# Fitting a minibinder to a bacterial glutaredoxin

A tyrosine sits between the two cysteines of this bacterial glutaredoxin's Cys-Pro-Tyr-Cys motif, offering a binder both an aromatic ring and a hydroxyl group. Nearby lie a pair of leucines and a helix rich in acidic side chains. A 72-residue minibinder was modelled against this surface.

Target sequence: MSARVLMYCTGSCPYCHAADRLLALKGVTDIERVRVDLEPARRAEMRQKSGRSSVPQIWIGDRHIGGSDDLHDLEDSGQLDPLLAKAP

Starting binder: GPPPNADGISDADYVRMIVRRFFSRQRRRGLAAETPELRRRVEAVARRVLRIEINRHYYHLSRRVFAEMDAQ

Structure prediction before any mutation:
Amino acid sequence: MSARVLMYCTGSCPYCHAADRLLALKGVTDIERVRVDLEPARRAEMRQKSGRSSVPQIWIGDRHIGGSDDLHDLEDSGQLDPLLAKAP
Amino acid sequence: GPPPNADGISDADYVRMIVRRFFSRQRRRGLAAETPELRRRVEAVARRVLRIEINRHYYHLSRRVFAEMDAQ
């Protein structure tokens, strides 16, 4: 059982893999992945929701986290576990 | 040839990602700017850590590199 996580990604993106690995380390196994390389219209959706044009883009619950570096920064500051515990 | 990456991230990608994050971290800490010499030192440490670390996980590898650089 894991927090609700949404990630816009591509199949070959190393930062996407790094984000996946950190979420797995935290016990998050149910990640909704939106492959913008397979569904190009979903890239425009990502830009509208995040204000960003690069993958990955990650939400935990309703909160936009940002990309791989943002996710790792939360872990480094001890903030990631509380966010994952609060996400319905 | 070298063994396949267990996590799907190539050694070159690991080095590039770790180096980029190191200098982002240095800037946030108000420390010395990137120079070619410092970049080469971080790359060398990253390559060494990749060769000896059994757990090829980006989070653990990057933290190992940062700790070694901080000790210098």

All structures and binding outcomes described here were computed, not measured. At each step, a script made substitutions in the parent, the best design so far.

## The first helix and the aromatic contacts

In the starting model, the binder's first helix laid Met17 and Arg20 against target Tyr15, while its Arg20, Arg21 and Arg28 paired with target aspartates. From the binder's third helix, Tyr58 and Tyr59 added aromatic packing.

Step 1 introduced Arg20 to Met and Tyr58 to Arg, and predicted binding weakened sharply. In the parent, Arg20 had hydrogen-bonded to target Tyr15 and formed a salt bridge with Asp69, while Tyr58 rested on target Ala18 and His72. The variant could not be placed reliably, and the effects of the two substitutions could not be separated.

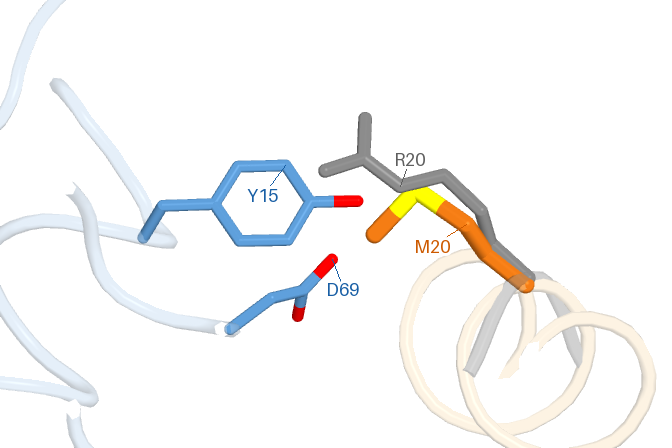
Arg20 to Met, overlaid on the parent's pose near target Tyr15 and Asp69, with the old side chain gray, the new one orange and target residues blue. Dashes in these pictures mark polar contacts in a single prediction; the description keeps to bonds found in a majority of the models.

For step 2, Arg20 to Lys with Arg21 to Glu, the prediction was a large loss of affinity. Binder Arg21 had lain against target His72 and paired with Asp73 and Asp76. No dependable pose emerged. Lysine kept the charge at position 20, so the reversal at 21 seemed the likelier cause.

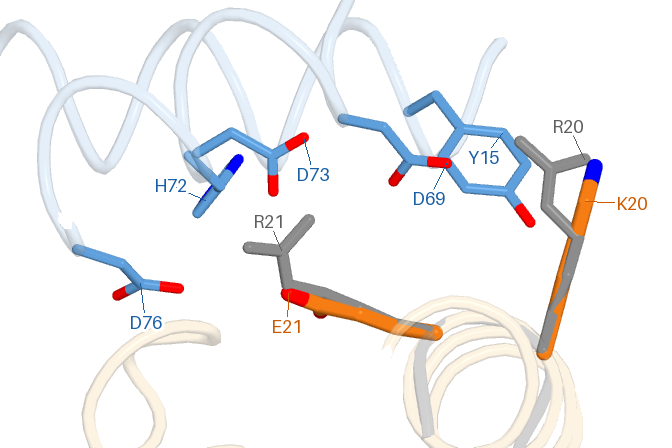
Arg20 to Lys and Arg21 to Glu, overlaid on the parent's pose near target Tyr15, Asp69, His72, Asp73 and Asp76.

Step 3 examined Tyr58 to Phe, and modelled binding was greatly diminished. Only a hydroxyl was removed from the ring that touched target Ala18 and His72, yet the binder's placement became uncertain. The contacts did not explain this.

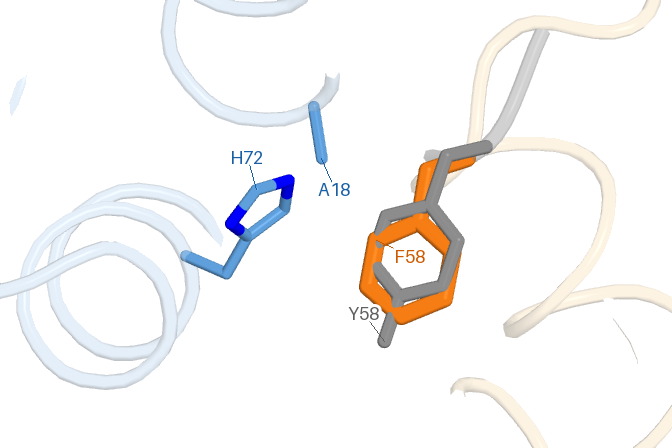
Tyr58 to Phe, overlaid on the parent's pose beside target Ala18 and His72.

In step 4, Asp7 to Gln and Met17 to Phe lowered predicted binding steeply. Asp7 had touched target Arg21, and Met17 had covered target Pro14 and Tyr15. A rigid ring may have fitted there less well than flexible methionine, but with two changes and no reliable pose, that remained a guess.

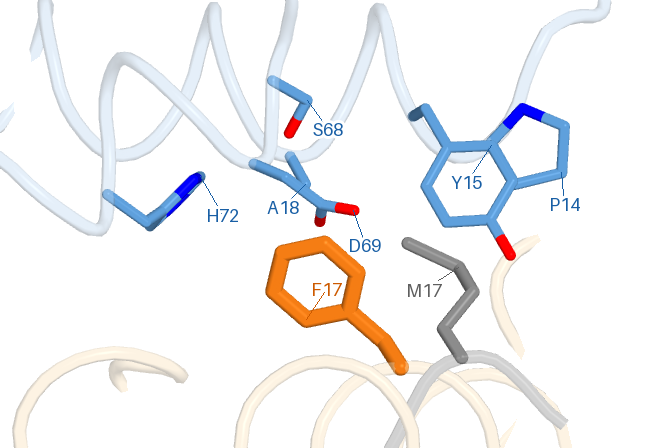
Met17 to Phe among target Pro14, Tyr15, Ala18, Ser68, Asp69 and His72.

The step 5 variant, Ile9 to Leu with Arg28 to His, showed a large computed loss relative to the parent. Ile9 had nestled against target His17 and Ala18, and Arg28 had paired with target Asp73. The new complex was unresolved. Either leucine's different branching or histidine's shorter, mostly neutral side chain could have been responsible.

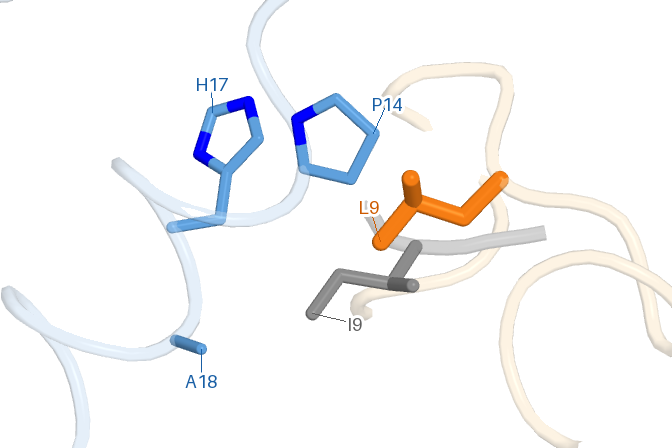
Ile9 to Leu beside target Pro14, His17 and Ala18.

When step 6 introduced Asp7 to Gly and Arg28 to Met, predicted binding became much weaker, with no convincing pose. Glycine removed the side chain that had met target Arg21, and methionine could not keep the salt bridge to target Asp73. Suspicion again fell on the lost charge at position 28, though it had not been tested alone.

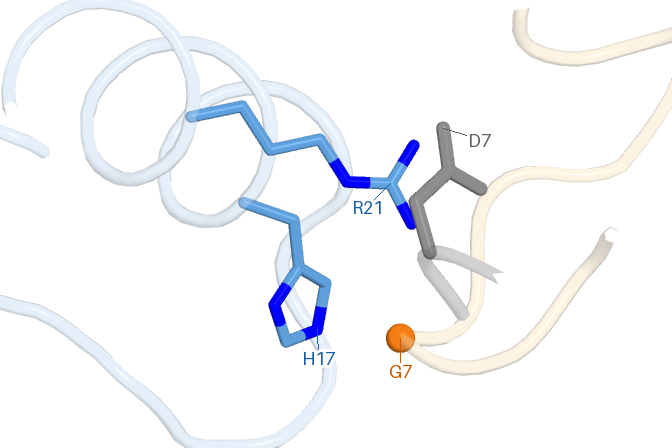
Asp7 to Gly near target His17 and Arg21.

For step 7, Arg21 to Glu alone, the predicted outcome was a large loss of affinity. This one substitution was enough to leave the binder without a reliable placement. It put a negative charge where arginine had bridged target Asp73 and Asp76, probably turning attraction into repulsion.

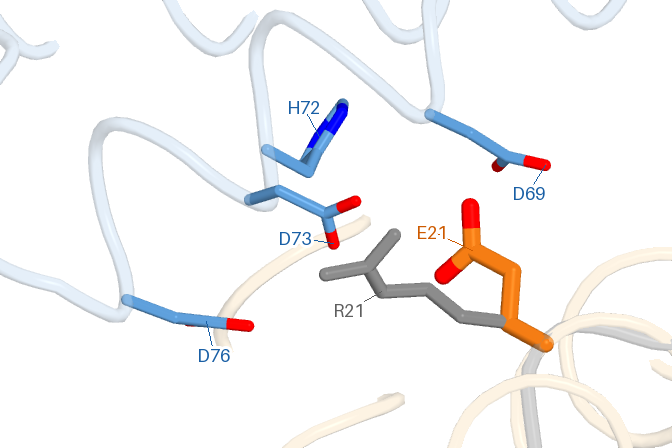
Binder Arg21 to Glu, overlaid on the parent's pose near target Asp69, His72, Asp73 and Asp76.

Step 8 tested Tyr59 to Gln, and computed binding was diminished. The tyrosine had spread across target Leu22, Leu25 and Glu75. The variant's pose was uncertain, but a smaller, polar amide would plausibly cover those leucines less well. The starting design remained the parent.

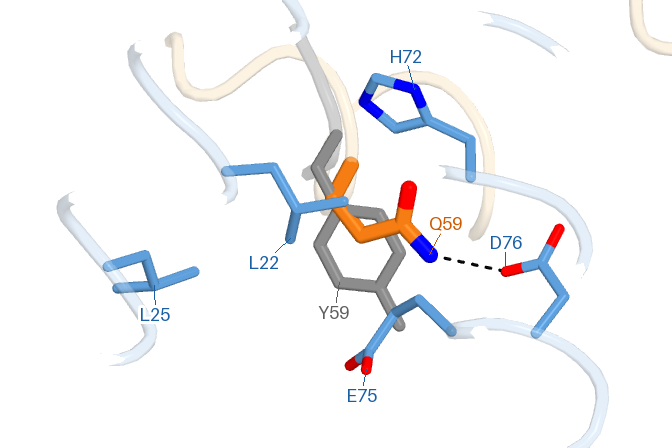
Tyr59 to Gln near target Leu22, Leu25, His72, Glu75 and Asp76.

## Between the aspartates and Tyr15

In step 9, Ser24 to Arg and Arg63 to Lys raised predicted binding, and both were carried forward. Ser24 had made no lasting contact, whereas arginine reached target Asp69 and Asp73 and formed salt bridges with both. Lys63 did not keep its predecessor's bridge to target Asp76 in this model. Binder Arg20 also lost its hydrogen bond to Tyr15, and binder Arg21 its bridge to Asp73. The added positive charge was the likelier source of the gain, although it was not isolated.

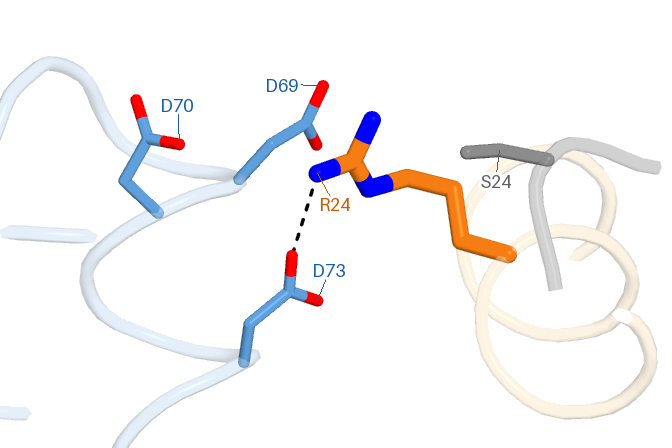
Ser24 to Arg beside target Asp69, Asp70 and Asp73.

The step 10 variant, Asp7 to Gly with Arg20 to Asn, gave a predicted gain over the parent and replaced it. Asp7 had only grazed target His17 by then, and glycine made no lasting contact. Asn20 traded arginine's packing on target Tyr15 and salt bridge with Asp69 for a hydrogen bond to Tyr15.

The binder's N-terminal loop also gained contacts: the Gly1 backbone hydrogen-bonded to target Arg33, and Pro4 settled on target Met7 and Cys9. Glycine's flexibility may have allowed this, but neither substitution could take sole credit.

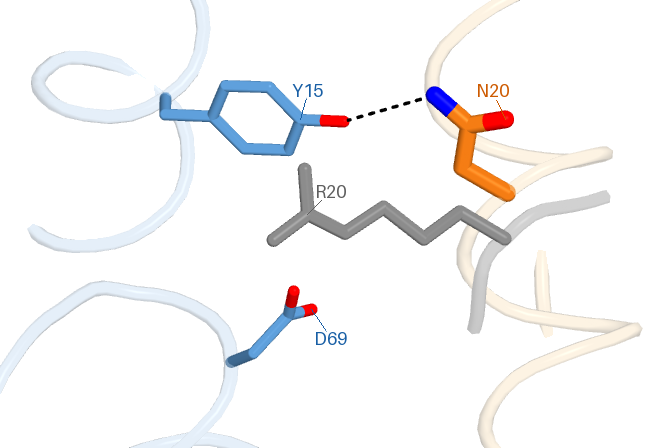
Arg20 to Asn beside target Tyr15 and Asp69.

## The N-terminal loop

Step 11 introduced Pro3 to Glu and Arg24 to Ser, and modelled binding weakened greatly. Pro3 had merely brushed target Asp20 and Arg33, but Arg24 had been bridging target Asp69, Asp70 and Asp73. Neither replacement held a contact, and binder Gly1 and Pro4 lost interactions too. Giving up the salt bridges probably mattered, though the loop change may have contributed.

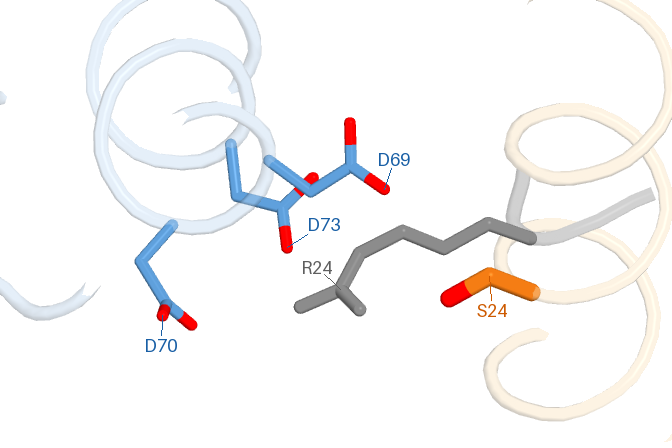
Arg24 to Ser beside target Asp69, Asp70 and Asp73.

For step 12, Pro3 to Tyr with Asp13 to Leu, the prediction was a loss of affinity. Leu13 touched target Pro14 just as aspartate had, and Tyr3 gained packing against target Cys9, Cys16, His17 and Asp20. However, binder Pro4 left target Met7 and Cys9, and Gly1 lost its bond to Arg33. The large ring appeared to win its contacts at its neighbours' expense.

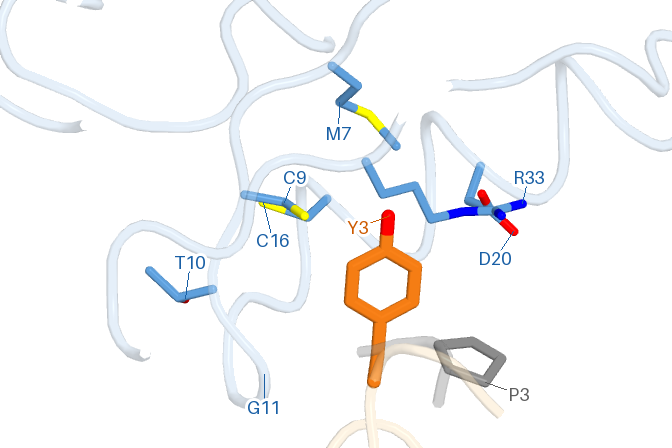
Pro3 to Tyr, with the parent overlaid on the new pose, near target Met7, Cys9, Cys16, Asp20 and Arg33.

Step 13 examined Pro4 to Asn and His57 to Phe, and predicted binding was strongly diminished. Pro4 had fitted against target Met7, Cys9, Cys16 and Asp20, a partly nonpolar patch where asparagine found no hold. Phe57 still leaned on target Arg21 but lacked histidine's hydrogen bond to its backbone, and binder Arg56 lost its own bond to that residue. Either site could have explained the drop.

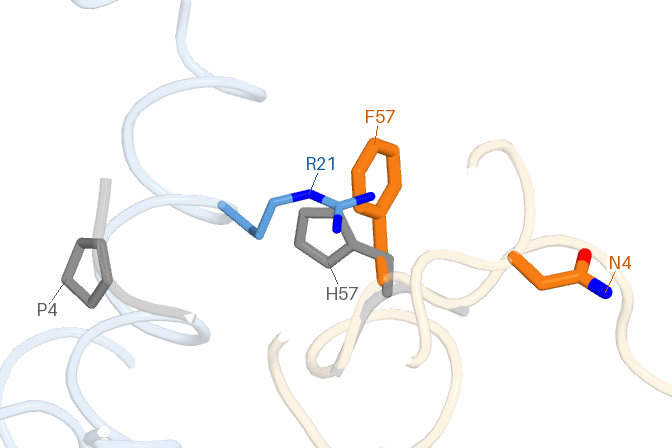
Pro4 to Asn and His57 to Phe, with the parent overlaid on the new pose and target Arg21 drawn.

## Along the target helix from Pro14 to Leu25

In step 14, Tyr58 to Phe raised predicted binding and was kept. Phenylalanine packed against target Ala18 and His72 as tyrosine had, while binder Asn5 lost a contact with target Cys13, so the contacts offered no clear reason. The same substitution had been very costly in step 3. Its effect evidently depended on the rest of the binder, which now differed at positions 7, 20, 24 and 63.

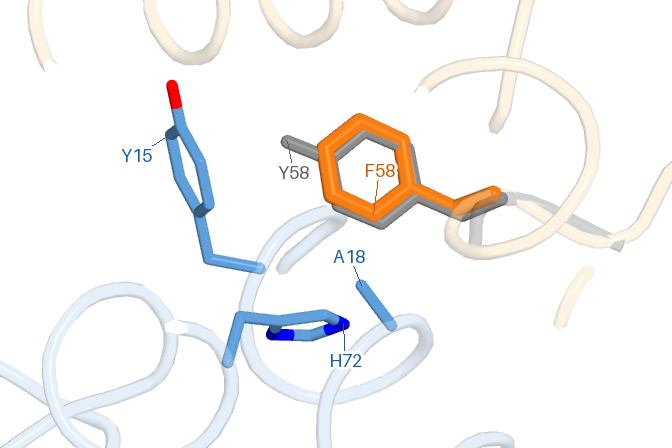
Tyr58 to Phe beside target Tyr15, Ala18 and His72.

The step 15 variant, Asn5 to Gln with His57 to Trp, showed a large predicted loss relative to the parent. Gln5 preserved the backbone hydrogen bond to target Gly11. Trp57 covered target Arg21 and reached Leu25, but the hydrogen bonds from binder positions 56 and 57 to that arginine disappeared, as in step 13. This suggested that histidine's polar ring mattered more than added bulk, although the N-terminal contacts also shifted.

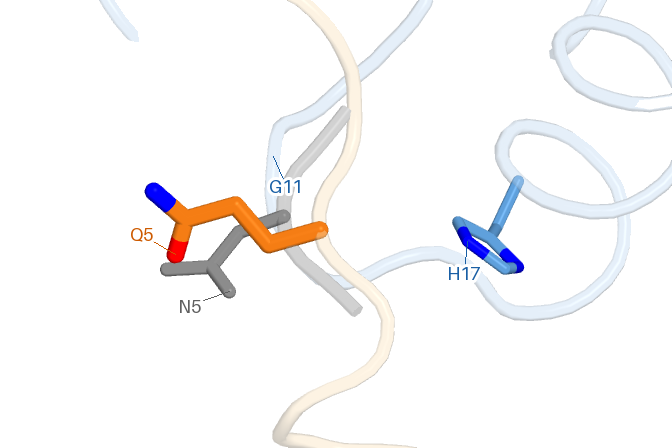
Asn5 to Gln near target Gly11 and His17.

When step 16 introduced Ile9 to Asn and Arg24 to Asn, computed binding weakened sharply. Asn9 stayed against target Pro14 and His17 and added hydrogen bonds to both. Asn24 hydrogen-bonded to target Asp69 but gave up the salt bridges to Asp70 and Asp73. The new bonds apparently could not repay the lost charge, the lost hydrophobic side chain, or both.

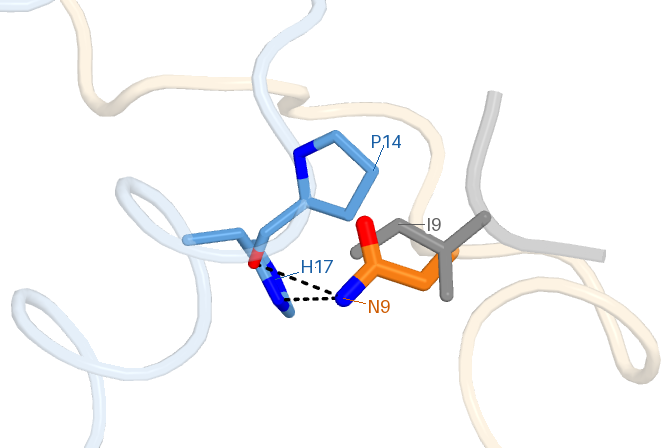
Ile9 to Asn beside target Pro14 and His17.

## The whole interface

The best design came from step 14 and carried Asp7 to Gly, Arg20 to Asn, Ser24 to Arg, Tyr58 to Phe and Arg63 to Lys. It was predicted to bind far better than the start. Its interface was modelled with confidence, and in that model Lys63 did pair with target Asp76.

Final binder: GPPPNAGGISDADYVRMIVNRFFRRQRRRGLAAETPELRRRVEAVARRVLRIEINRHFYHLSKRVFAEMDAQ

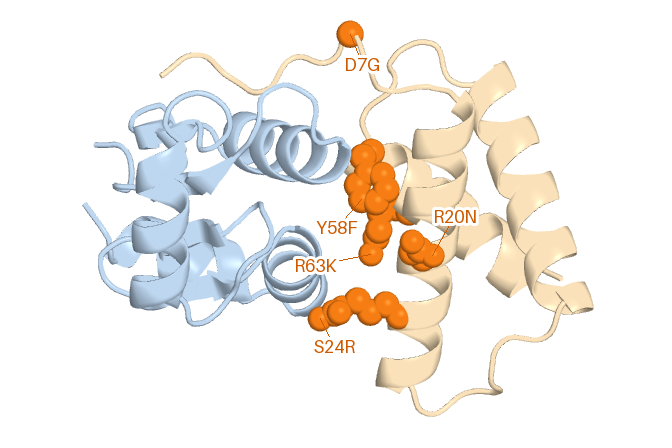
The final complex, with the target pale blue, the binder pale orange and side chains that differ from the start as orange spheres.

The predictions favored long, positive side chains facing target Asp69, Asp70, Asp73 and Asp76, especially arginines at binder positions 21, 24 and 28. Around target Pro14, Tyr15 and His17, they favored designs with hydrophobic Ile9 and Met17, and a neutral hydrogen-bonding residue sufficed at position 20. Binder Phe58 and Tyr59 supplied aromatic cover for target Ala18, Leu25 and His72, with phenylalanine preferred only in the later background. In the loops, the favored design kept Pro4 against target Met7 and the neighbouring cysteines, and His57 bonded to the backbone of target Arg21.

The clearest things to avoid, each tested alone, were glutamate at binder position 21 and glutamine in place of the ring at 59. With less certainty, because the substitutions came in pairs, the predictions also disfavored neutral residues at 24 or 28, replacing Ile9, Met17 or the prolines at 3 and 4, and trading the hydrogen bond at 57 for a larger ring.